Biochemist: The target is an SRPBCC domain-containing protein from Bacteroidota. How does a small helical binder cover strands studded with hydrophobic side chains while accommodating the charges beside them?

The target sequence: MRKVDVHILIKTDPAGVIRAFTDPSLLRDWWSVEKSFIELRTGGLYTLAWQVTAQGIGYITTGIIHSYHPEAELVIGNLLYINAEKPFLGPMTLRVKATGTDGGSILYLCQEGYLEGEVWEWYYHSVQEAWPEVLRGLKGYLEARPA

The 94-residue starting binder: MSEIEVEDYIFDKFEEKSKENGISPEAMNVVRGLVFKQVPKFVNGEISVEEVLEELREYDVDEILERAGISEEEWDEALEILAEVLREVEEERR

Co-folded model of the target and the binder:
Amino acid sequence: MRKVDVHILIKTDPAGVIRAFTDPSLLRDWWSVEKSFIELRTGGLYTLAWQVTAQGIGYITTGIIHSYHPEAELVIGNLLYINAEKPFLGPMTLRVKATGTDGGSILYLCQEGYLEGEVWEWYYHSVQEAWPEVLRGLKGYLEARPA
Amino acid sequence: MSEIEVEDYIFDKFEEKSKENGISPEAMNVVRGLVFKQVPKFVNGEISVEEVLEELREYDVDEILERAGISEEEWDEALEILAEVLREVEEERR
């Protein structure tokens, strides 16, 4: 079973890292999430939406919170990716884990559950390229903020 | 109510009714994902309840439902609950 994973050091506390994935205003600021619906508890729905400008076509990820510990982790199961231009994909799992260190936090992010097929190959390689860049953006965002 | 408040109400009410009727989180998750784009169009009057349902039925959901453990019966029930919520909103706004 294939996965995409990234480790990155961010000079902030673990709770700050996890909050970046759960606070709608932060999600808008660092990840350009235009609309979110998050019921922040195990069993709650976790839905993020982005809009592709000029053409008005957006994409959505949505899943179920399988684990939430505000200073340590967020695990989203049954994760779906839905794009108006492509068949929808899933179910997948996204794991976000923050571990405290002397220098801040190590963020470990892992997305797994990729299946076989042409659309899945496109998606897997797209996400493989995207997550490191997205997380470098998160690092810059969080390190520029007051704690 | 603003259009955003109506959209949030639809999602909240769908979740409430789904839970009351024993619909799984897995089924609710799929419905939300597929309808998220259509709800704003419904609220602003671009599409009717029937058009929302028609668009949802165009998706090939079989593999997703199977992998999420959602039966066809549960799926149909979840869609009926969504339709019920949308019809209530449509009636209230007449």

Structural biologist: It must match both shape and polarity. All structures here are computed, and so is every verdict on whether binding rises, falls or holds.

Biochemist: Is the binder's glutamate 26 to arginine, in helix 2, an improvement?

Structural biologist: No, it's predicted to be a large step backward. Both side chains rest on target Ile64, so contacts don't explain it, though the charge reversal may matter.

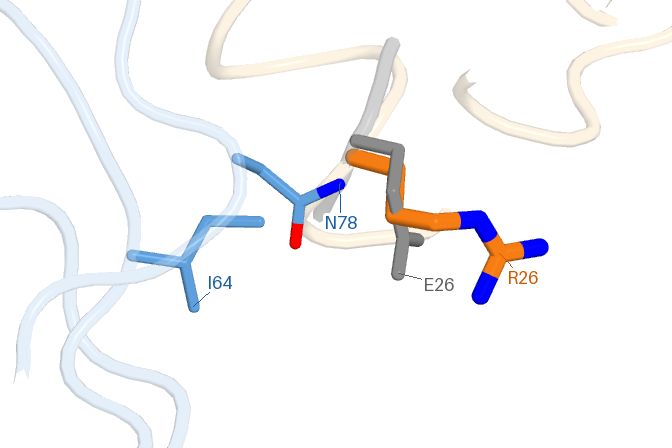
Glutamate 26 to arginine near target Ile64 and Asn78, with the old side chain gray, the new orange and target residues blue. Here and below, any dashes link polar atoms that lie close in one sampled model; a bond that most other predictions lack is treated as absent in the text.

Biochemist: How does methionine 28 to isoleucine stack up?

Structural biologist: Roughly level in the prediction. Either residue only grazes target Leu45, so its shape probably matters little.

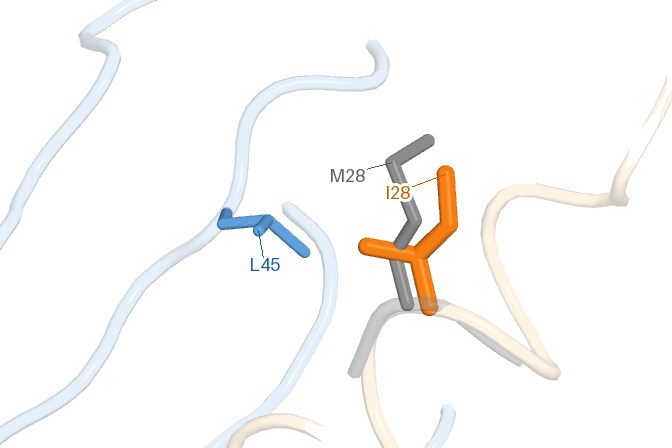
Methionine 28 to isoleucine beside target Leu45.

Biochemist: Good or bad for binding: arginine 67 to methionine, in helix 4?

Structural biologist: Very bad, as modelled. Methionine lies against target Pro91 and Leu115 just as arginine does, leaving the loss unexplained.

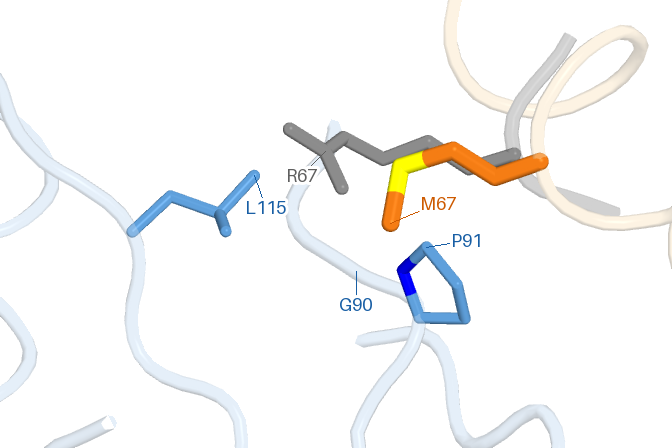
Arginine 67 to methionine near target Pro91 and Leu115.

Biochemist: Does proline 25 to lysine improve on the working design?

Structural biologist: No, it's predicted to be on par. Lysine keeps the contact with target Ile64 and hydrogen-bonds to the target's Gly43 backbone, but approaches its positive Arg41. Attraction and repulsion may cancel.

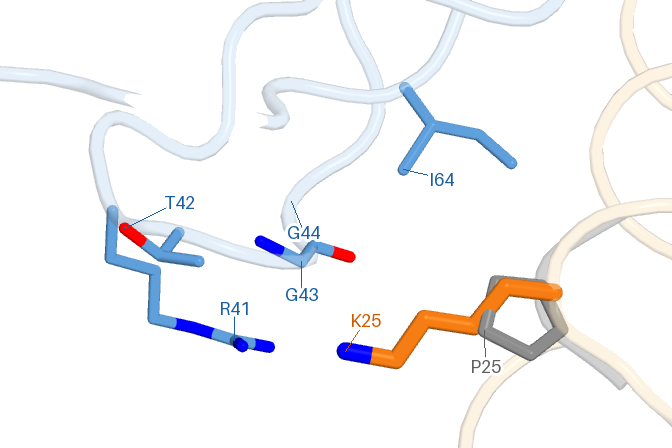
Proline 25 to lysine near target Arg41, Gly43 and Ile64.

Biochemist: Where does phenylalanine 36 to methionine, in helix 2, stand?

Structural biologist: Ahead in predicted binding, so it becomes the working design. Both residues touch target Thr47 and Ile60, but methionine trades the target's Lys35 and Ala49 for its Phe37 and Ile57. A flexible chain plausibly fits those hydrophobic neighbors better than a rigid ring.

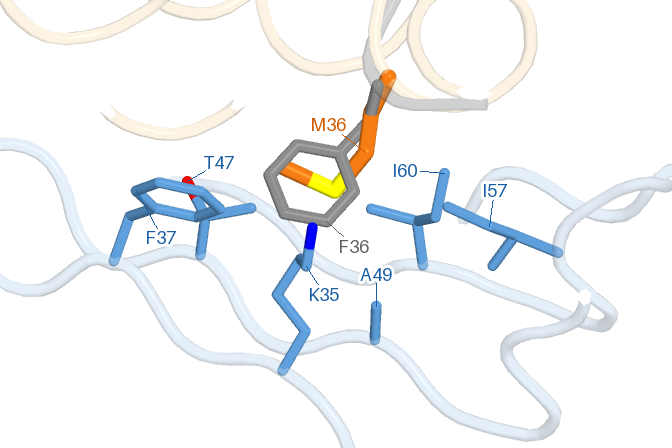
Phenylalanine 36 to methionine among target Phe37, Thr47, Ile57 and Ile60.

Biochemist: Is glutamate 26 to tryptophan good or bad?

Structural biologist: Predicted to be very bad. Glutamate sits against target Ile64, whereas this mutant has no reliable modelled placement. Like arginine, tryptophan is larger and lacks the negative charge; either could matter.

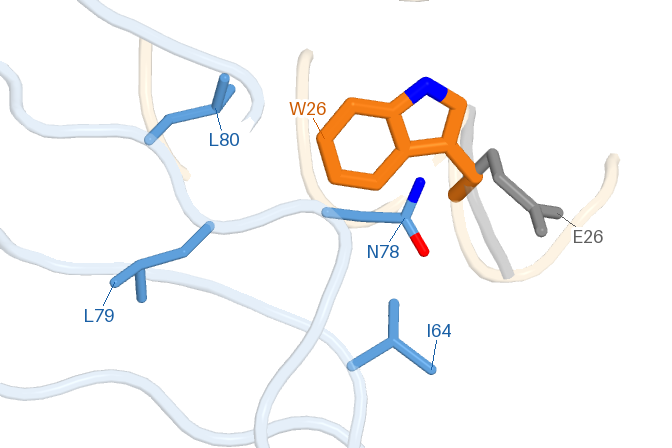
Glutamate 26 to tryptophan near target Ile64, Asn78 and Leu80.

Biochemist: Is the binder's isoleucine 64 to valine, in helix 4, an improvement?

Structural biologist: No, computed binding is on par. Valine no longer reaches target Gly90 but still covers target Leu80 and Phe88, which apparently suffices.

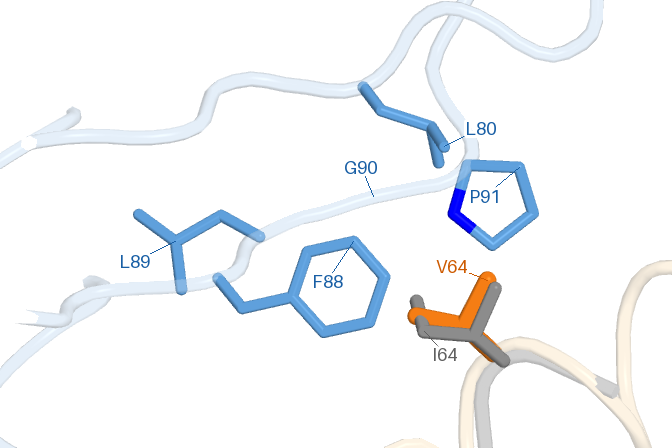
Isoleucine 64 to valine near target Leu80, Phe88 and Gly90.

Biochemist: How does glutamate 26 to aspartate with isoleucine 64 to threonine compare?

Structural biologist: Far behind in the prediction. Aspartate leaves target Ile64 and hydrogen-bonds to target Asn78; threonine leaves target Leu80 and bonds to the target's Gly90 backbone. The new hydrogen bonds may not repay the lost packing, but neither substitution can be singled out.

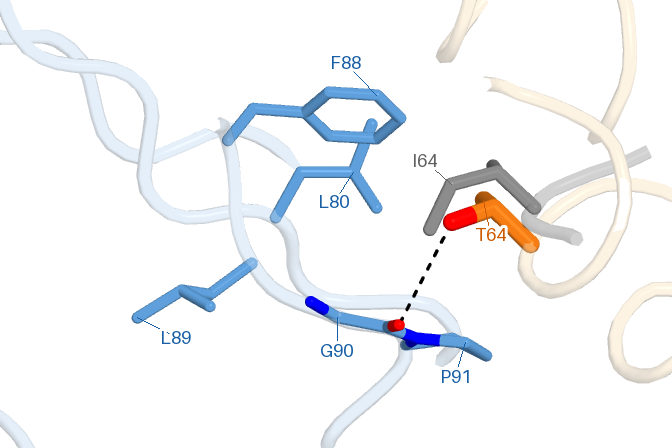
Isoleucine 64 to threonine near target Leu80, Phe88, Gly90 and Pro91.

Biochemist: Good or bad: glutamate 15 to histidine, in helix 1, with valine 30 to tryptophan, in helix 2?

Structural biologist: Very bad, computationally. Histidine replaces a like-charge pairing with target Glu39 by a hydrogen bond, and tryptophan extends from target Leu80 to Phe88. Yet binder Asn29 loses its bond to the target's Thr62 backbone. Tryptophan's bulk might shift the helix, though either change could be responsible.

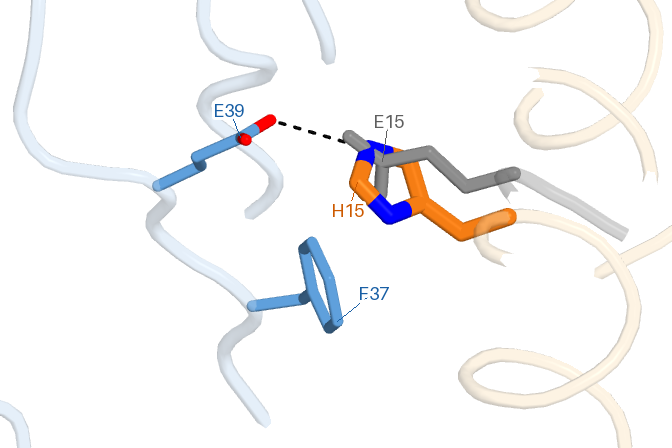
Glutamate 15 to histidine near target Phe37 and Glu39.

Biochemist: Does glycine 33 to tyrosine, in helix 2, improve matters?

Structural biologist: No, it's a large predicted setback. Glycine just brushes target Ile60, Thr62 and Ile82, and with tyrosine no trustworthy complex emerges. There is probably no room for a ring where the helix passes so close.

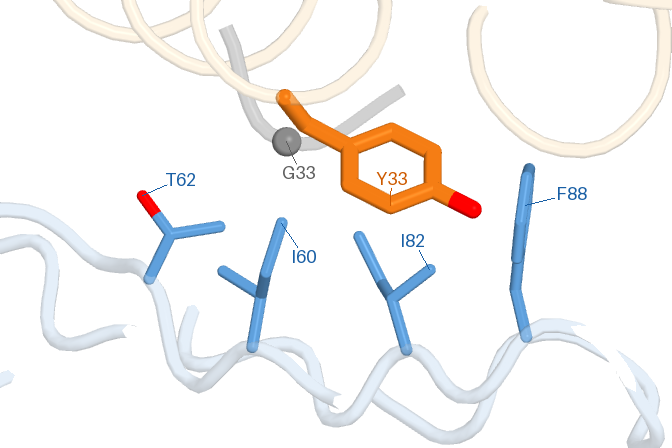
Glycine 33 to tyrosine near target Ile60, Thr62 and Ile82.

Biochemist: How does glutamate 7 to glutamine, in helix 1, stack up?

Structural biologist: About level, as modelled. The salt bridge to target Lys35 disappears, but binder Asp8 forms one instead, perhaps compensating.

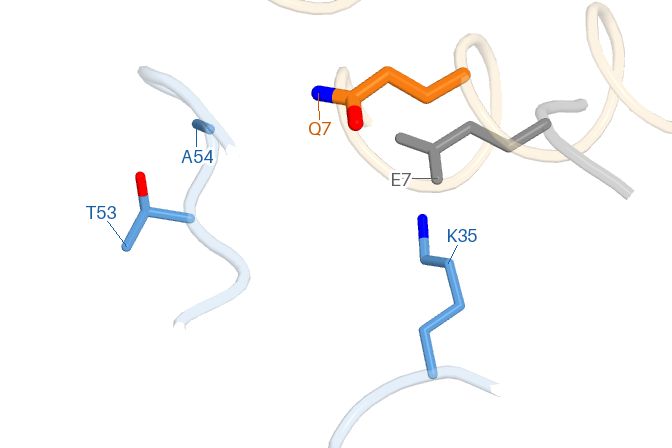
Glutamate 7 to glutamine near target Lys35, Thr53 and Ala54.

Biochemist: Is arginine 67 to glutamate good or bad for binding?

Structural biologist: Very bad, by prediction. Glutamate keeps target Pro91 but loses target Leu115, and binder Asp8 and Phe11 lose contact with target Phe37. Methionine keeps Leu115 and also fares poorly, so that contact can't be the whole explanation.

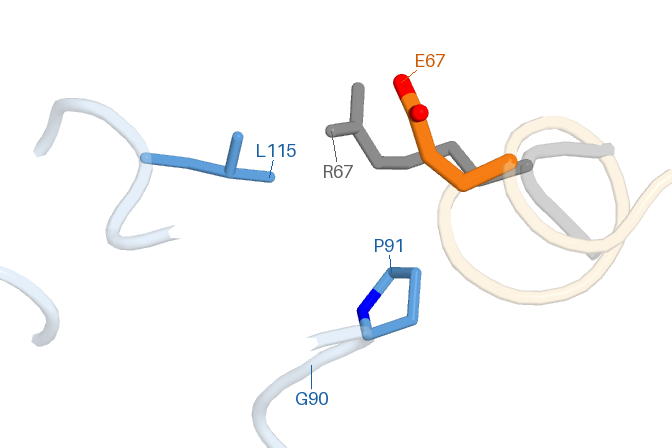
Arginine 67 to glutamate near target Pro91 and Leu115.

Biochemist: Is lysine 37 to leucine, in helix 2, with arginine 67 to isoleucine an improvement?

Structural biologist: Yes, a predicted improvement, and both substitutions join Met36 in the working design. Leucine retains lysine's contacts with target Ile60 and Ile82 and adds target Ile57, Asn83 and Ala84. Isoleucine moves from the target's Pro91 and Leu115 to its Phe88 and Gly90. Replacing charges with branched hydrocarbons plausibly suits these largely nonpolar patches, but their separate contributions are unknown.

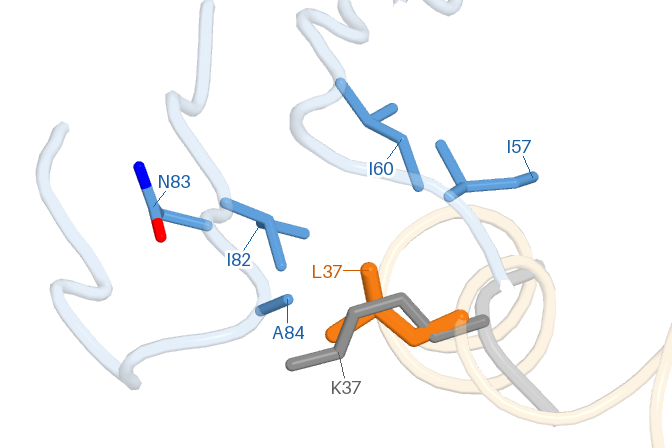
Lysine 37 to leucine among target Ile57, Ile60, Ile82, Asn83 and Ala84.

Biochemist: Where does isoleucine 67 to valine with alanine 68 to threonine land?

Structural biologist: Roughly level in computed binding. Valine preserves the contacts with target Phe88 and Gly90, and neither residue at 68 touches the target consistently. A smaller branched side chain seems adequate at 67.

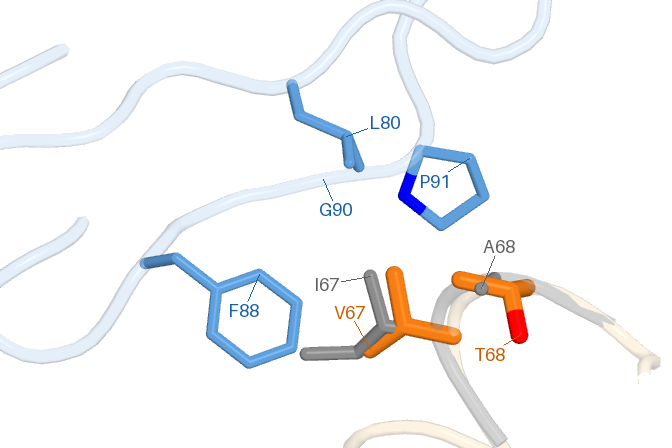
Isoleucine 67 to valine and alanine 68 to threonine near target Phe88 and Gly90.

Biochemist: Good or bad: lysine 19 to arginine, in helix 1?

Structural biologist: Neither, the prediction says. Both positive side chains form a salt bridge with target Glu39 and sit near the like-charged target Arg41.

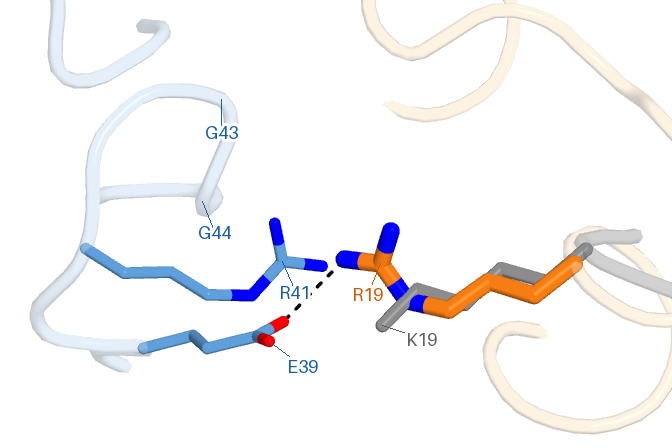
Lysine 19 to arginine near target Glu39 and Arg41.

Biochemist: Does isoleucine 4 to aspartate, in helix 1, beat the working design?

Structural biologist: No, it's expected to bind far worse. Isoleucine has no stable target contact, while aspartate gains a salt bridge to target Lys35. However, binder Leu34 loses target Ile82, and binder Ile67 slips from the target's Phe88 and Gly90 to its Pro91. The substitution may disturb how the helices sit together.

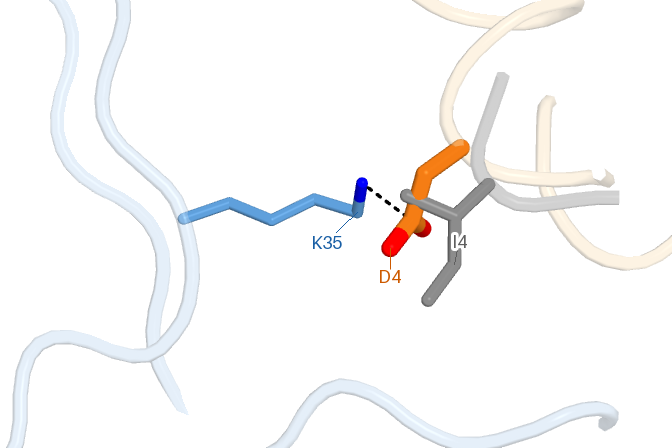
Isoleucine 4 to aspartate near target Lys35.

Biochemist: How does arginine 32 to isoleucine, in helix 2, compare?

Structural biologist: Predicted to be about even. Isoleucine still lies against target Leu45 and Thr47 but cannot make arginine's hydrogen bond to Thr47, suggesting that bond is dispensable.

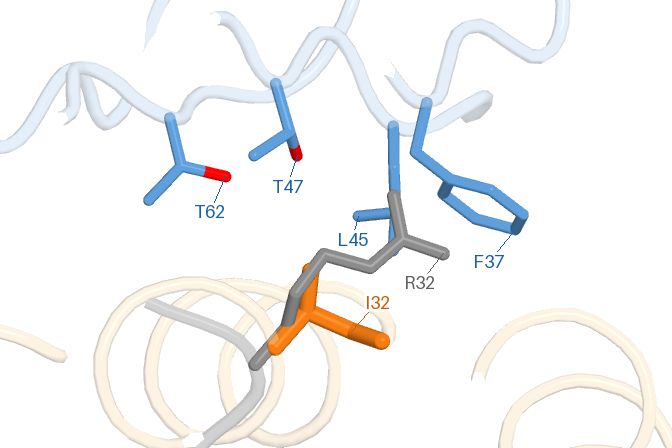
Arginine 32 to isoleucine near target Leu45 and Thr47.

Biochemist: Is valine 30 to phenylalanine with leucine 34 to valine good or bad?

Structural biologist: Very bad, as computed. Phenylalanine touches the same target residues as valine, Leu80 and Phe88, while the shorter residue at 34 keeps target Phe88 but loses Ile82. Binder Ile67 also leaves Phe88. Both mutants with a ring at 30 fall far behind, hinting at crowding, although each carries a second substitution.

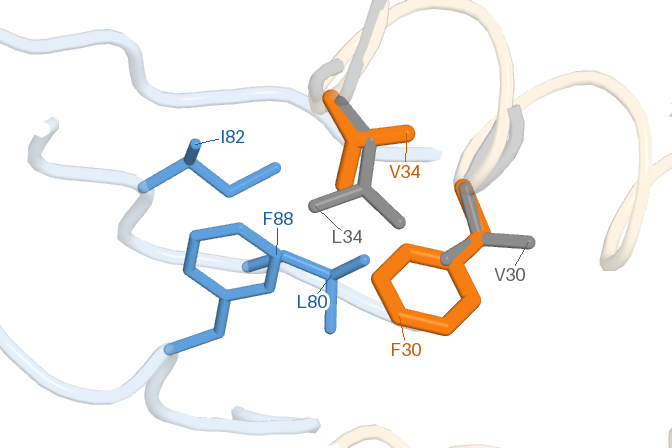
Valine 30 to phenylalanine and leucine 34 to valine near target Leu80, Ile82 and Phe88.

Biochemist: Which design comes out best overall?

Structural biologist: The one with phenylalanine 36 to methionine, lysine 37 to leucine and arginine 67 to isoleucine. It is predicted to bind far better than the start, with a confidently modelled interface.

Its sequence: MSEIEVEDYIFDKFEEKSKENGISPEAMNVVRGLVMLQVPKFVNGEISVEEVLEELREYDVDEILEIAGISEEEWDEALEILAEVLREVEEERR

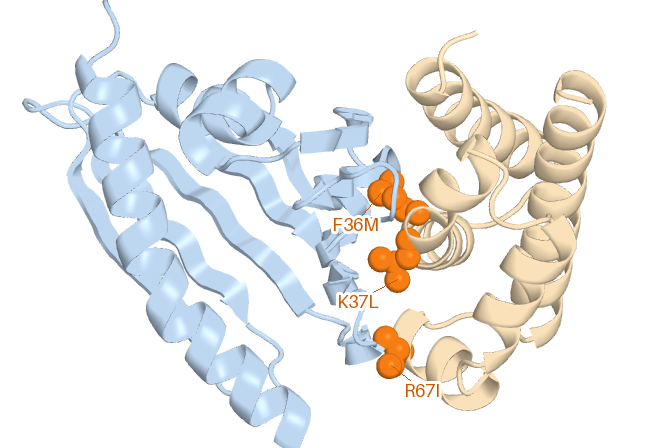
The final complex, with the target pale blue, the binder pale orange and side chains differing from the start as orange spheres.

Biochemist: What does this target want from a binder?

Structural biologist: The predictions favor a close-fitting, largely aliphatic face on helix 2. Binder Met36 and Leu37 cover the patch around target Ile57 and Ile60, while binder Val30 and Leu34 meet the target's Leu80, Ile82 and Phe88. Binder Asn29, never itself varied, hydrogen-bonds to the target backbone at Thr62, Gly63 and Asn78. In helix 4, isoleucine or valine suits positions 64 and 67 against target Phe88. Helix 1 supplies complementary charges: an acid at 7 or 8 for target Lys35, and lysine or arginine at 19 for target Glu39.

They also favor keeping the binder's Ile4, Glu26 and Gly33, avoiding methionine or glutamate at 67, and treating aromatic rings at 30 with caution. An extra salt bridge or hydrogen bond is no assurance of a predicted gain, especially when hydrophobic packing is lost with it.